# Designing a minibinder for a RES domain protein

The target is a RES domain-containing protein from the Cyanobacteriota/Melainabacteria group.

Target sequence, possibly a single domain: MLVYRICGARNSALDGEGSRLYGGRWNAPGRPAVYTSTHLSLAALEYLVHVDFDNLPVDLVWLKIEVPDAASIETFPGLKAPNERDAEAFGDDWLASERSLCLNVPSAVLSVERNVILNPIHSEMPNVSTLETNVFEFDDRLFKR

Starting binder: MEEYIEEMRGYLKELKSESKKFERYAKSTLKKIKKASGGDKEELIEDLIFKTKKFPKMVGAVVEAMIKLLEEFKKENQ

Structure prediction before any mutation:
């Protein structure tokens, strides 16, 4: 299965360091998690909703990531993302248990699509590989009026 | 040497940015709480408590990374 991630060029490792420091919807700070999307366009939307317009991102790349078809996957039950408190509690428990490599979750930004969270400390993580790393630029019109 | 200094400056910049984000969020949320009633008010308060608890965890993680960086710098300068 192919998943996609947008990040700064200097932060392209699949180690979850950014989310370990700053947290994410599905993990508290202190636990590494790798956030990916099932589509590159969804990854772009996910990034865009958190952009600081006073500090526009530079040196972005997008990653094409291969997760083996045999990889363990848990699907979060439900069509919509839960509130942030419940998402964090669920994700922290999932990360700590190491019960699967992947957690397939609803996108809070675009509920008809899914994000895939990878547990970087899971025993299957070495089977995940970055196939491509490419420069990513947002169209400047996204930042106008 | 310059690499360590630049990386430390990065952590300091991120802490400042995250503190500003939290401040903006907290001020906006307190304003909404003043206008809200019933269950909506209770949800806003619960969210503020959650975000307030999350903030020190983030600061702790970043400070731990900074300490680790300083310890490596110390080793290389002995």

Every structure and binding outcome here is a computed prediction, not an experimental measurement.

## The contact faces of the binder's helices

We begin with Glu46Asn/Lys51Gly/Lys57His/Ala61Gln in the binder's second helix. Glu46 grazes target Arg85, Lys51 forms a salt bridge with target Glu84, and Lys57 and Ala61 rest against target Pro29 and Leu21, respectively. The predicted hold becomes far looser, so the starting design remains our baseline, the best so far. No reliable binding pose emerges. Glycine removes a charge pair and may weaken the helix, but any of the substitutions could contribute.

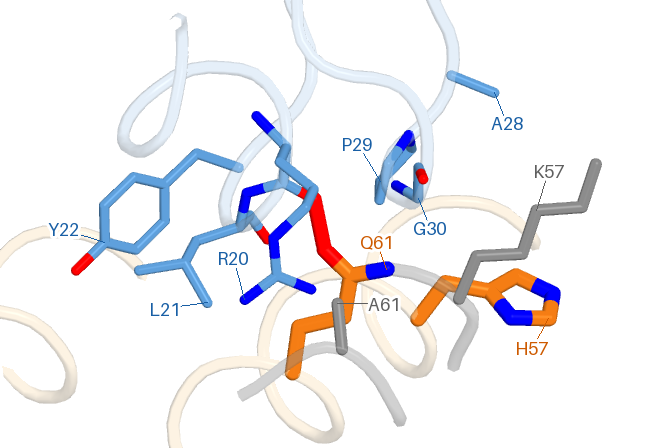
Ala61Gln and Lys57His near target Leu21 and Pro29, with old side chains gray, new ones orange and target residues blue. Here and below, any dashes link polar atoms that lie close in one sampled model; only those that persist from model to model count as bonds in the text.

In Glu18Tyr/Phe50Tyr/Met58Val, the original Glu18 touches target Tyr22, Phe50 lies across target Glu84, Arg85 and Glu88, and Met58 contacts target Tyr22 and Pro29. This variant falls far below the baseline in predicted binding and cannot be placed with confidence. Valine may lack methionine's reach, or the added hydroxyl at position 50 may fit poorly.

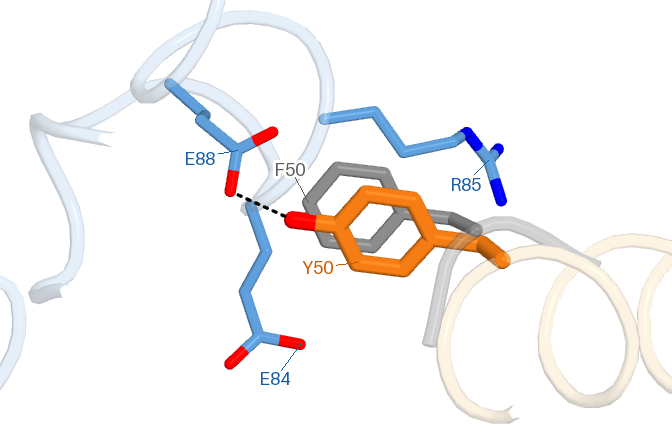
Phe50Tyr beside target Glu84, Arg85 and Glu88.

Tyr11Trp changes a residue in the binder's first helix that only brushes target Leu21. Here the substitution raises predicted binding, and it enters the baseline. Trp11 packs against that leucine and makes a backbone hydrogen bond to target Tyr22. Elsewhere, binder Asp47 gains a salt bridge to target Arg85, while binder Glu18 and Val62 lose their packing against target Tyr22 and Leu21, respectively. The larger ring plausibly covers more nonpolar surface in this setting.

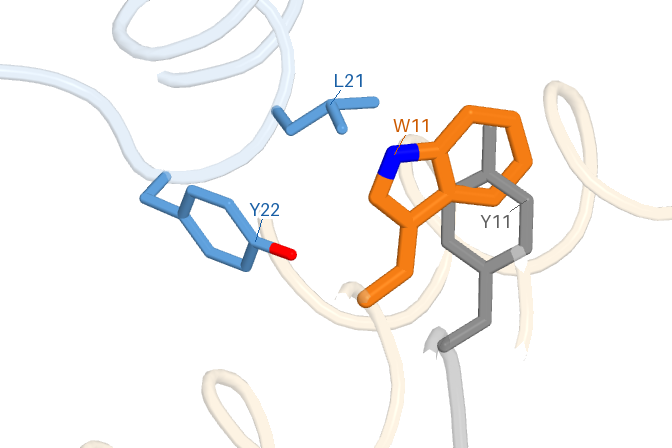
Tyr11Trp beside target Leu21 and Tyr22.

Lys13Arg replaces a lysine that hydrogen-bonds to target Asn55. The modelled hold is neither tighter nor looser, and the lysine stays. Arginine only skims the asparagine, while binder Lys20 gains a salt bridge to target Asp54, perhaps an even trade.

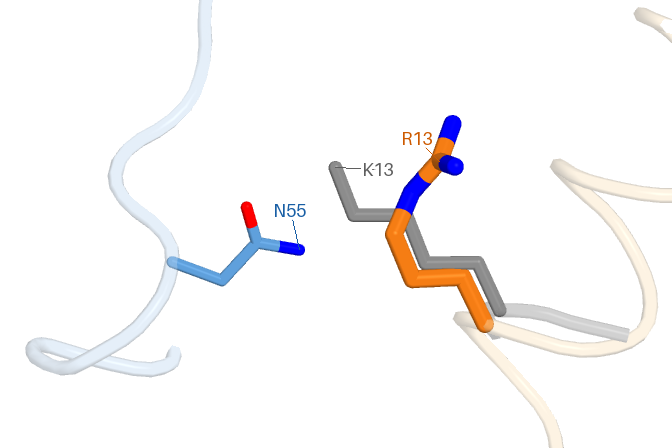
Lys13Arg beside target Asn55.

Trp11Thr/Phe50Leu/Met58Trp alters the residues that meet target Leu21, Tyr22 and Pro29, along with the ring lying on the target's Glu84 helix. The variant is predicted to underperform the baseline by a wide margin, with no dependable pose. Shrinking two side chains while enlarging another may spoil the match of shapes, even though leucine and tryptophan are hydrophobic.

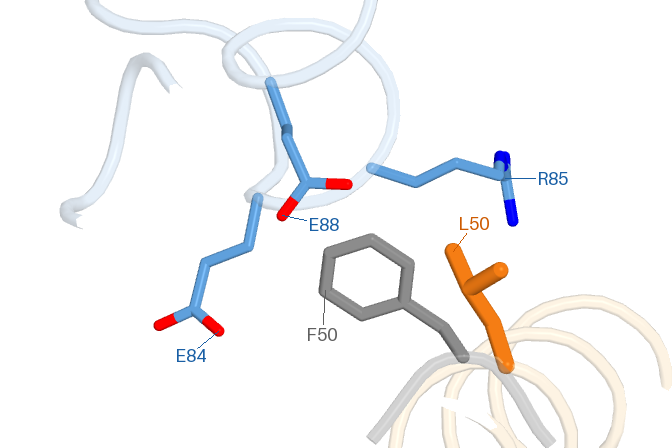
Phe50Leu beside target Glu84, Arg85 and Glu88.

Lys20Arg changes a residue that, in the baseline, scarcely reaches target Asp54. Predicted binding holds steady, and the substitution is not kept. Arg20 forms a salt bridge with that aspartate, and binder Ser17 packs against target Asp52. Exposed charge pairs often gain little because water already solvates both partners, which may apply here.

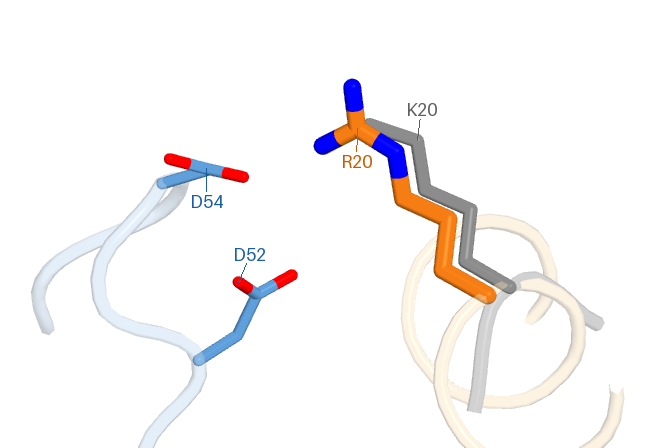
Lys20Arg near target Asp52 and Asp54.

## The target's charged helix, Glu84 to Glu88

Glu43Tyr/Asp47Tyr/Phe50Arg replaces the acids that pair with target Arg85 and the ring that lies against it. The computed hold is much looser, and the binder has no well-defined placement. Removing negative charges and adding a positive one beside an arginine is probably unfavorable, as is losing the ring's packing.

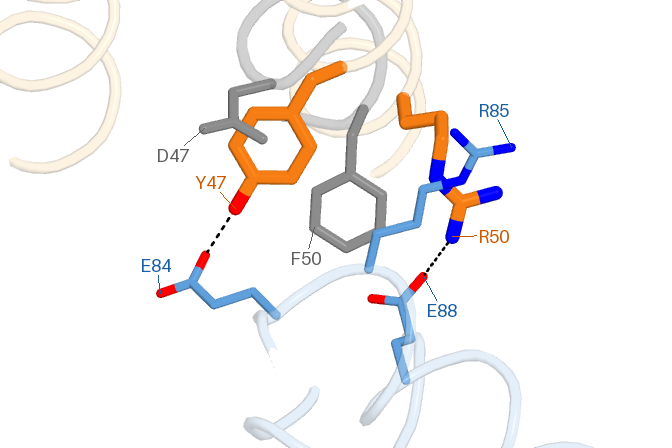
Phe50Arg and Asp47Tyr near target Glu84, Arg85 and Glu88.

Next is Lys13His/Phe50Lys/Lys54Tyr. Lys13 bonds to target Asn55, and Phe50 covers the charged helix. Lys54 hydrogen-bonds to the backbone of target Gly24, lies against target Pro29 and pairs with target Glu88. In predicted binding this variant trails the baseline badly, and its pose is uncertain. One possible cause is that tyrosine cannot reproduce lysine's link between the target's loop and helix.

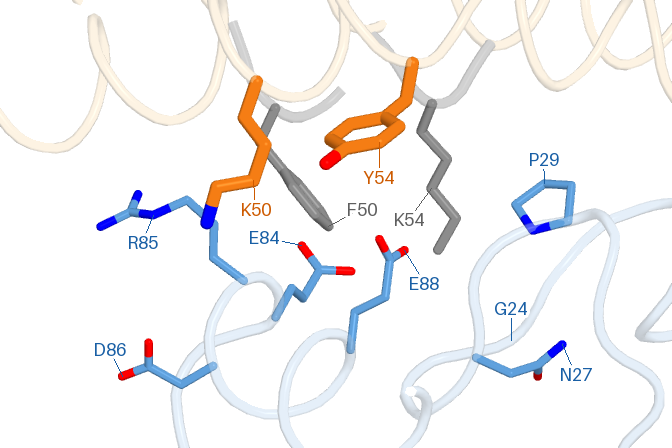
Lys54Tyr and Phe50Lys, overlaid on the earlier design's pose, near target Gly24, Pro29, Arg85 and Glu88.

Lys13Gln/Glu18Met/Glu43Gln/Lys54Tyr changes the same lysines, plus Glu18, now just brushing target Tyr22, and Glu43, a partner of target Arg85. Here the set sharply lowers predicted binding, again without a trustworthy pose. Binder Phe50 is intact, so the ring alone does not suffice. Lys54Tyr is a recurring suspect, though it is not isolated.

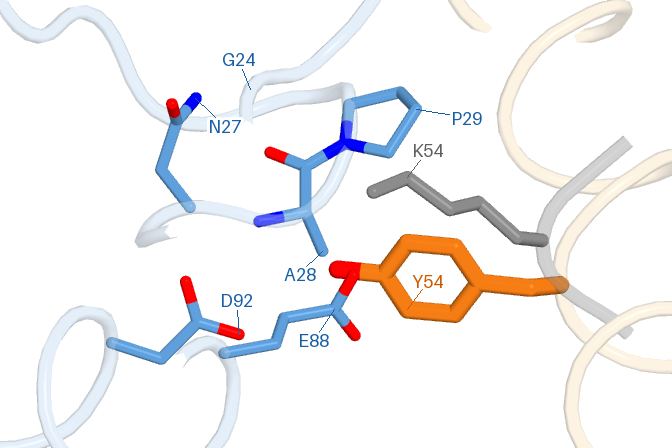
Lys54Tyr, overlaid on the earlier design's pose, near target Gly24, Pro29 and Glu88.

Asp47Tyr, by itself, replaces an acid paired with target Arg85. The expected hold is about the same, and aspartate stays. Tyrosine packs against and hydrogen-bonds to target Asn83 and also bonds to the backbone of target Glu84, while binder Glu46 takes up a salt bridge to target Arg85. These contacts seem to compensate, suggesting that the earlier loss with Glu43Tyr/Asp47Tyr/Phe50Arg involved the other substitutions.

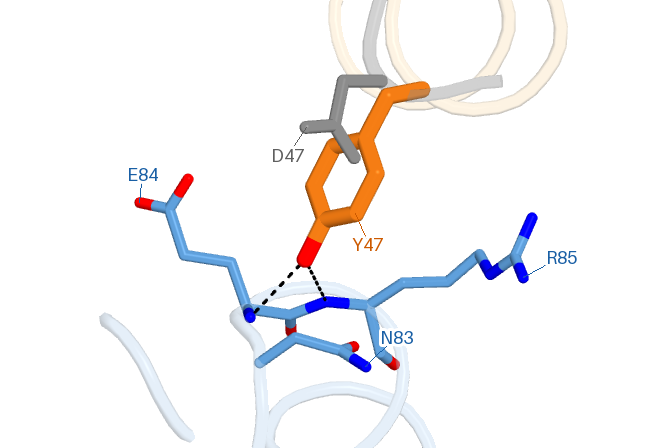
Asp47Tyr beside target Asn83, Glu84 and Arg85.

## The Asp52 loop and the surface around Leu21 and Pro29 of the target

Ser17Lys replaces a serine hydrogen-bonded to target Asp52. The variant matches the baseline in modelled binding and is set aside. Lysine makes only glancing contact with the aspartate, so opposite charges nearby do not guarantee a salt bridge.

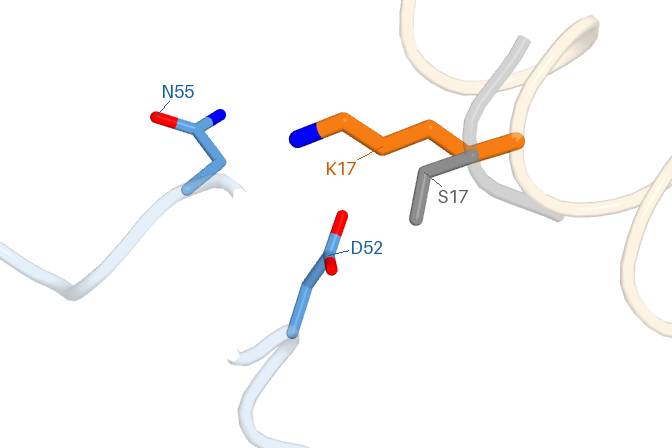
Ser17Lys near target Asp52 and Asn55.

In Tyr25Phe/Ala61Leu/Lys75Arg, only Ala61 starts with a lasting contact, against target Leu21. Here the set raises predicted binding, and all three substitutions join the baseline. Leu61 reaches target Leu21, Pro29 and Gly30, and binder Lys20 gains a salt bridge to target Asp52. Fuller nonpolar packing is a plausible reason, but Phe25 and Arg75, which have no persistent target contact, could help indirectly.

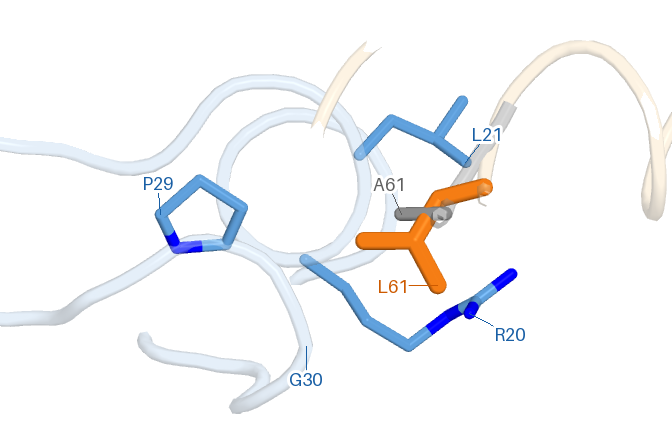
Ala61Leu near target Leu21, Pro29 and Gly30.

Lys13Arg returns on this baseline, where lysine still bonds to target Asn55. The predicted hold neither tightens nor loosens, and lysine is retained. Arginine packs against the asparagine instead, apparently an equivalent arrangement.

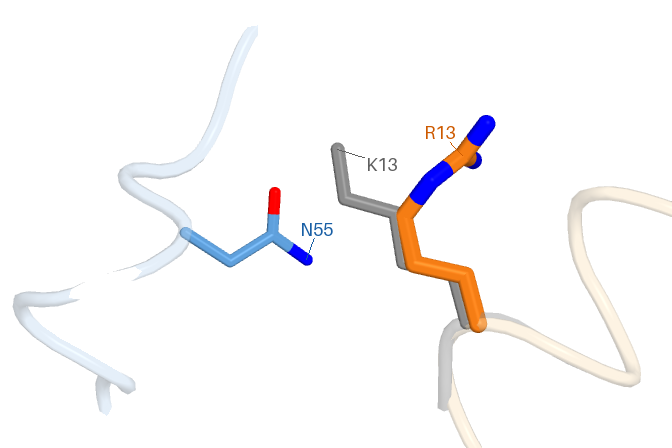
Lys13Arg next to target Asn55.

Lys13Glu/Glu46Gln/Lys51Gln changes that same lysine, a light contact with target Arg85, and the salt bridge to target Glu84. Computed binding is level with the baseline, which stands. Glu13 has no stable partner, Gln46 still grazes target Arg85, and Gln51 hydrogen-bonds to target Glu84. The original charges at these positions appear dispensable.

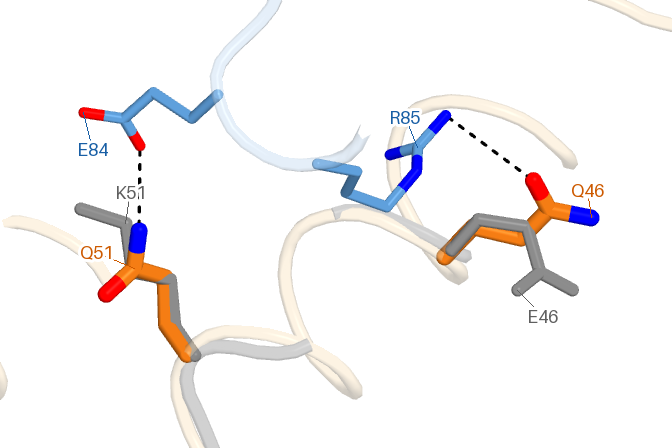
Lys51Gln and Glu46Gln beside target Glu84 and Arg85.

Now consider Met1Asn/Trp11Tyr/Lys13Arg/Glu14Arg. Met1 has no consistent target contact, Trp11 meets target Leu21 and Tyr22, Lys13 bonds to target Asn55, and Glu14 rests on target Tyr22. The set raises predicted binding and becomes the baseline. Arg14 packs against target Tyr22, but Tyr11 and Arg13 touch their partners only lightly, and binder Leu61 loses target Gly30. The contacts do not explain the gain. Arginine may suit the aromatic ring better than glutamate does, but no variant tests that alone.

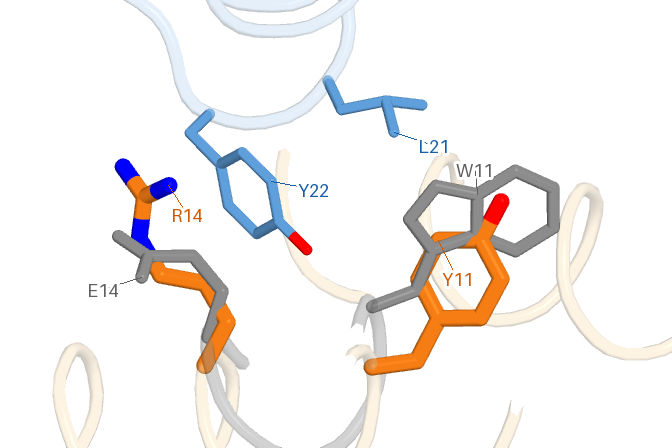
Trp11Tyr and Glu14Arg beside target Leu21 and Tyr22.

## The middle of the binder's second helix

In Arg14Val/Glu46Pro/Lys57Tyr, the old residues respectively lie on target Tyr22, graze target Arg85 and rest against target Pro29. The modelled hold is far looser. The replacements keep those contacts, yet binder Lys54 loses its hydrogen bond to the backbone of target Gly24. Proline may distort the helix, although the other substitutions could share responsibility.

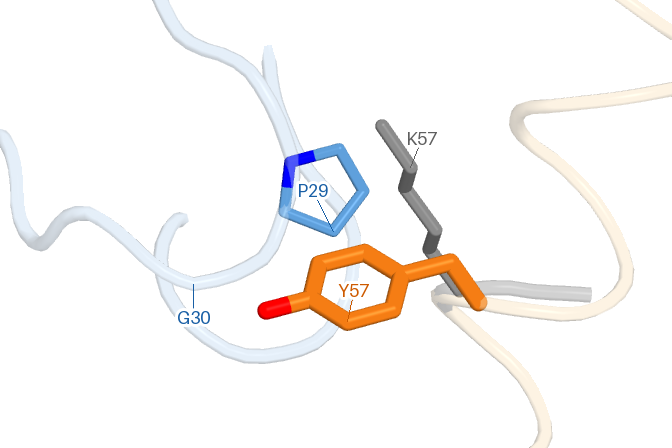
Lys57Tyr beside target Pro29 and Gly30.

Arg13Tyr/Phe50Tyr/Met58Lys changes a faint contact with target Asn55, the ring on the charged helix, and the methionine against target Tyr22 and Pro29. Predicted binding falls far short of the baseline, with no reliable pose. A charge in methionine's largely nonpolar site may be costly, and tyrosine at position 50 is again a suspect.

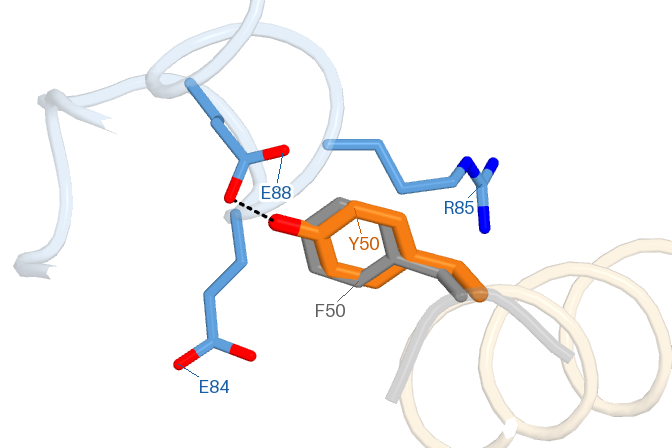
Phe50Tyr near target Glu84, Arg85 and Glu88.

## The interface as a whole

The best design carries Met1Asn/Lys13Arg/Glu14Arg/Tyr25Phe/Ala61Leu/Lys75Arg, with position 11 back to tyrosine. It has a confidently modelled interface and is predicted to bind far better than the start.

Final binder: NEEYIEEMRGYLRRLKSESKKFERFAKSTLKKIKKASGGDKEELIEDLIFKTKKFPKMVGLVVEAMIKLLEEFKRENQ

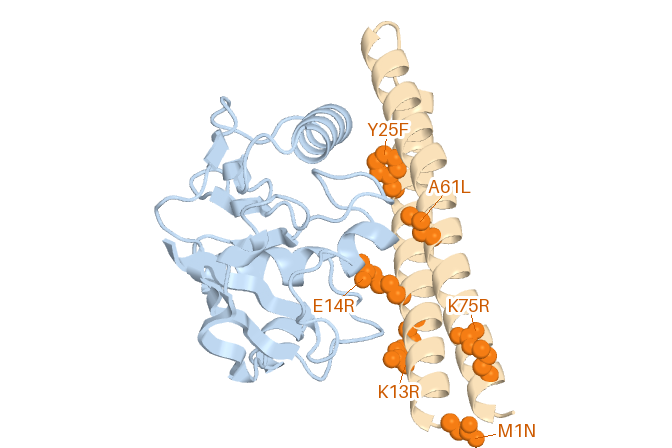
The final complex, with the target pale blue, the binder pale orange and side chains that differ from the start as orange spheres.

The predictions favor a binder that joins the target's Leu21, Tyr22 and Pro29 surface to its charged helix. On that surface, they favor nonpolar side chains at binder Met58, Leu61 and Val62, flanked by the long chains of Arg14 and Lys57. On the helix, they favor binder Phe50 with nearby acids, such as Glu43 and Asp47, for target Arg85. Binder Lys54 links the two regions. At the edge, binder Lys20 pairs with target Asp52 and Asp54, and binder Lys21 bonds to the backbone of target His50.

Binder positions 13, 17, 20, 46, 47 and 51 tolerate some substitutions, and position 11 accepts tyrosine or tryptophan. The predictions argue against replacing Phe50, Lys54 or Met58, and against introducing glycine or proline into the second helix. Every variant that does so has far weaker predicted binding, although each also carries other substitutions.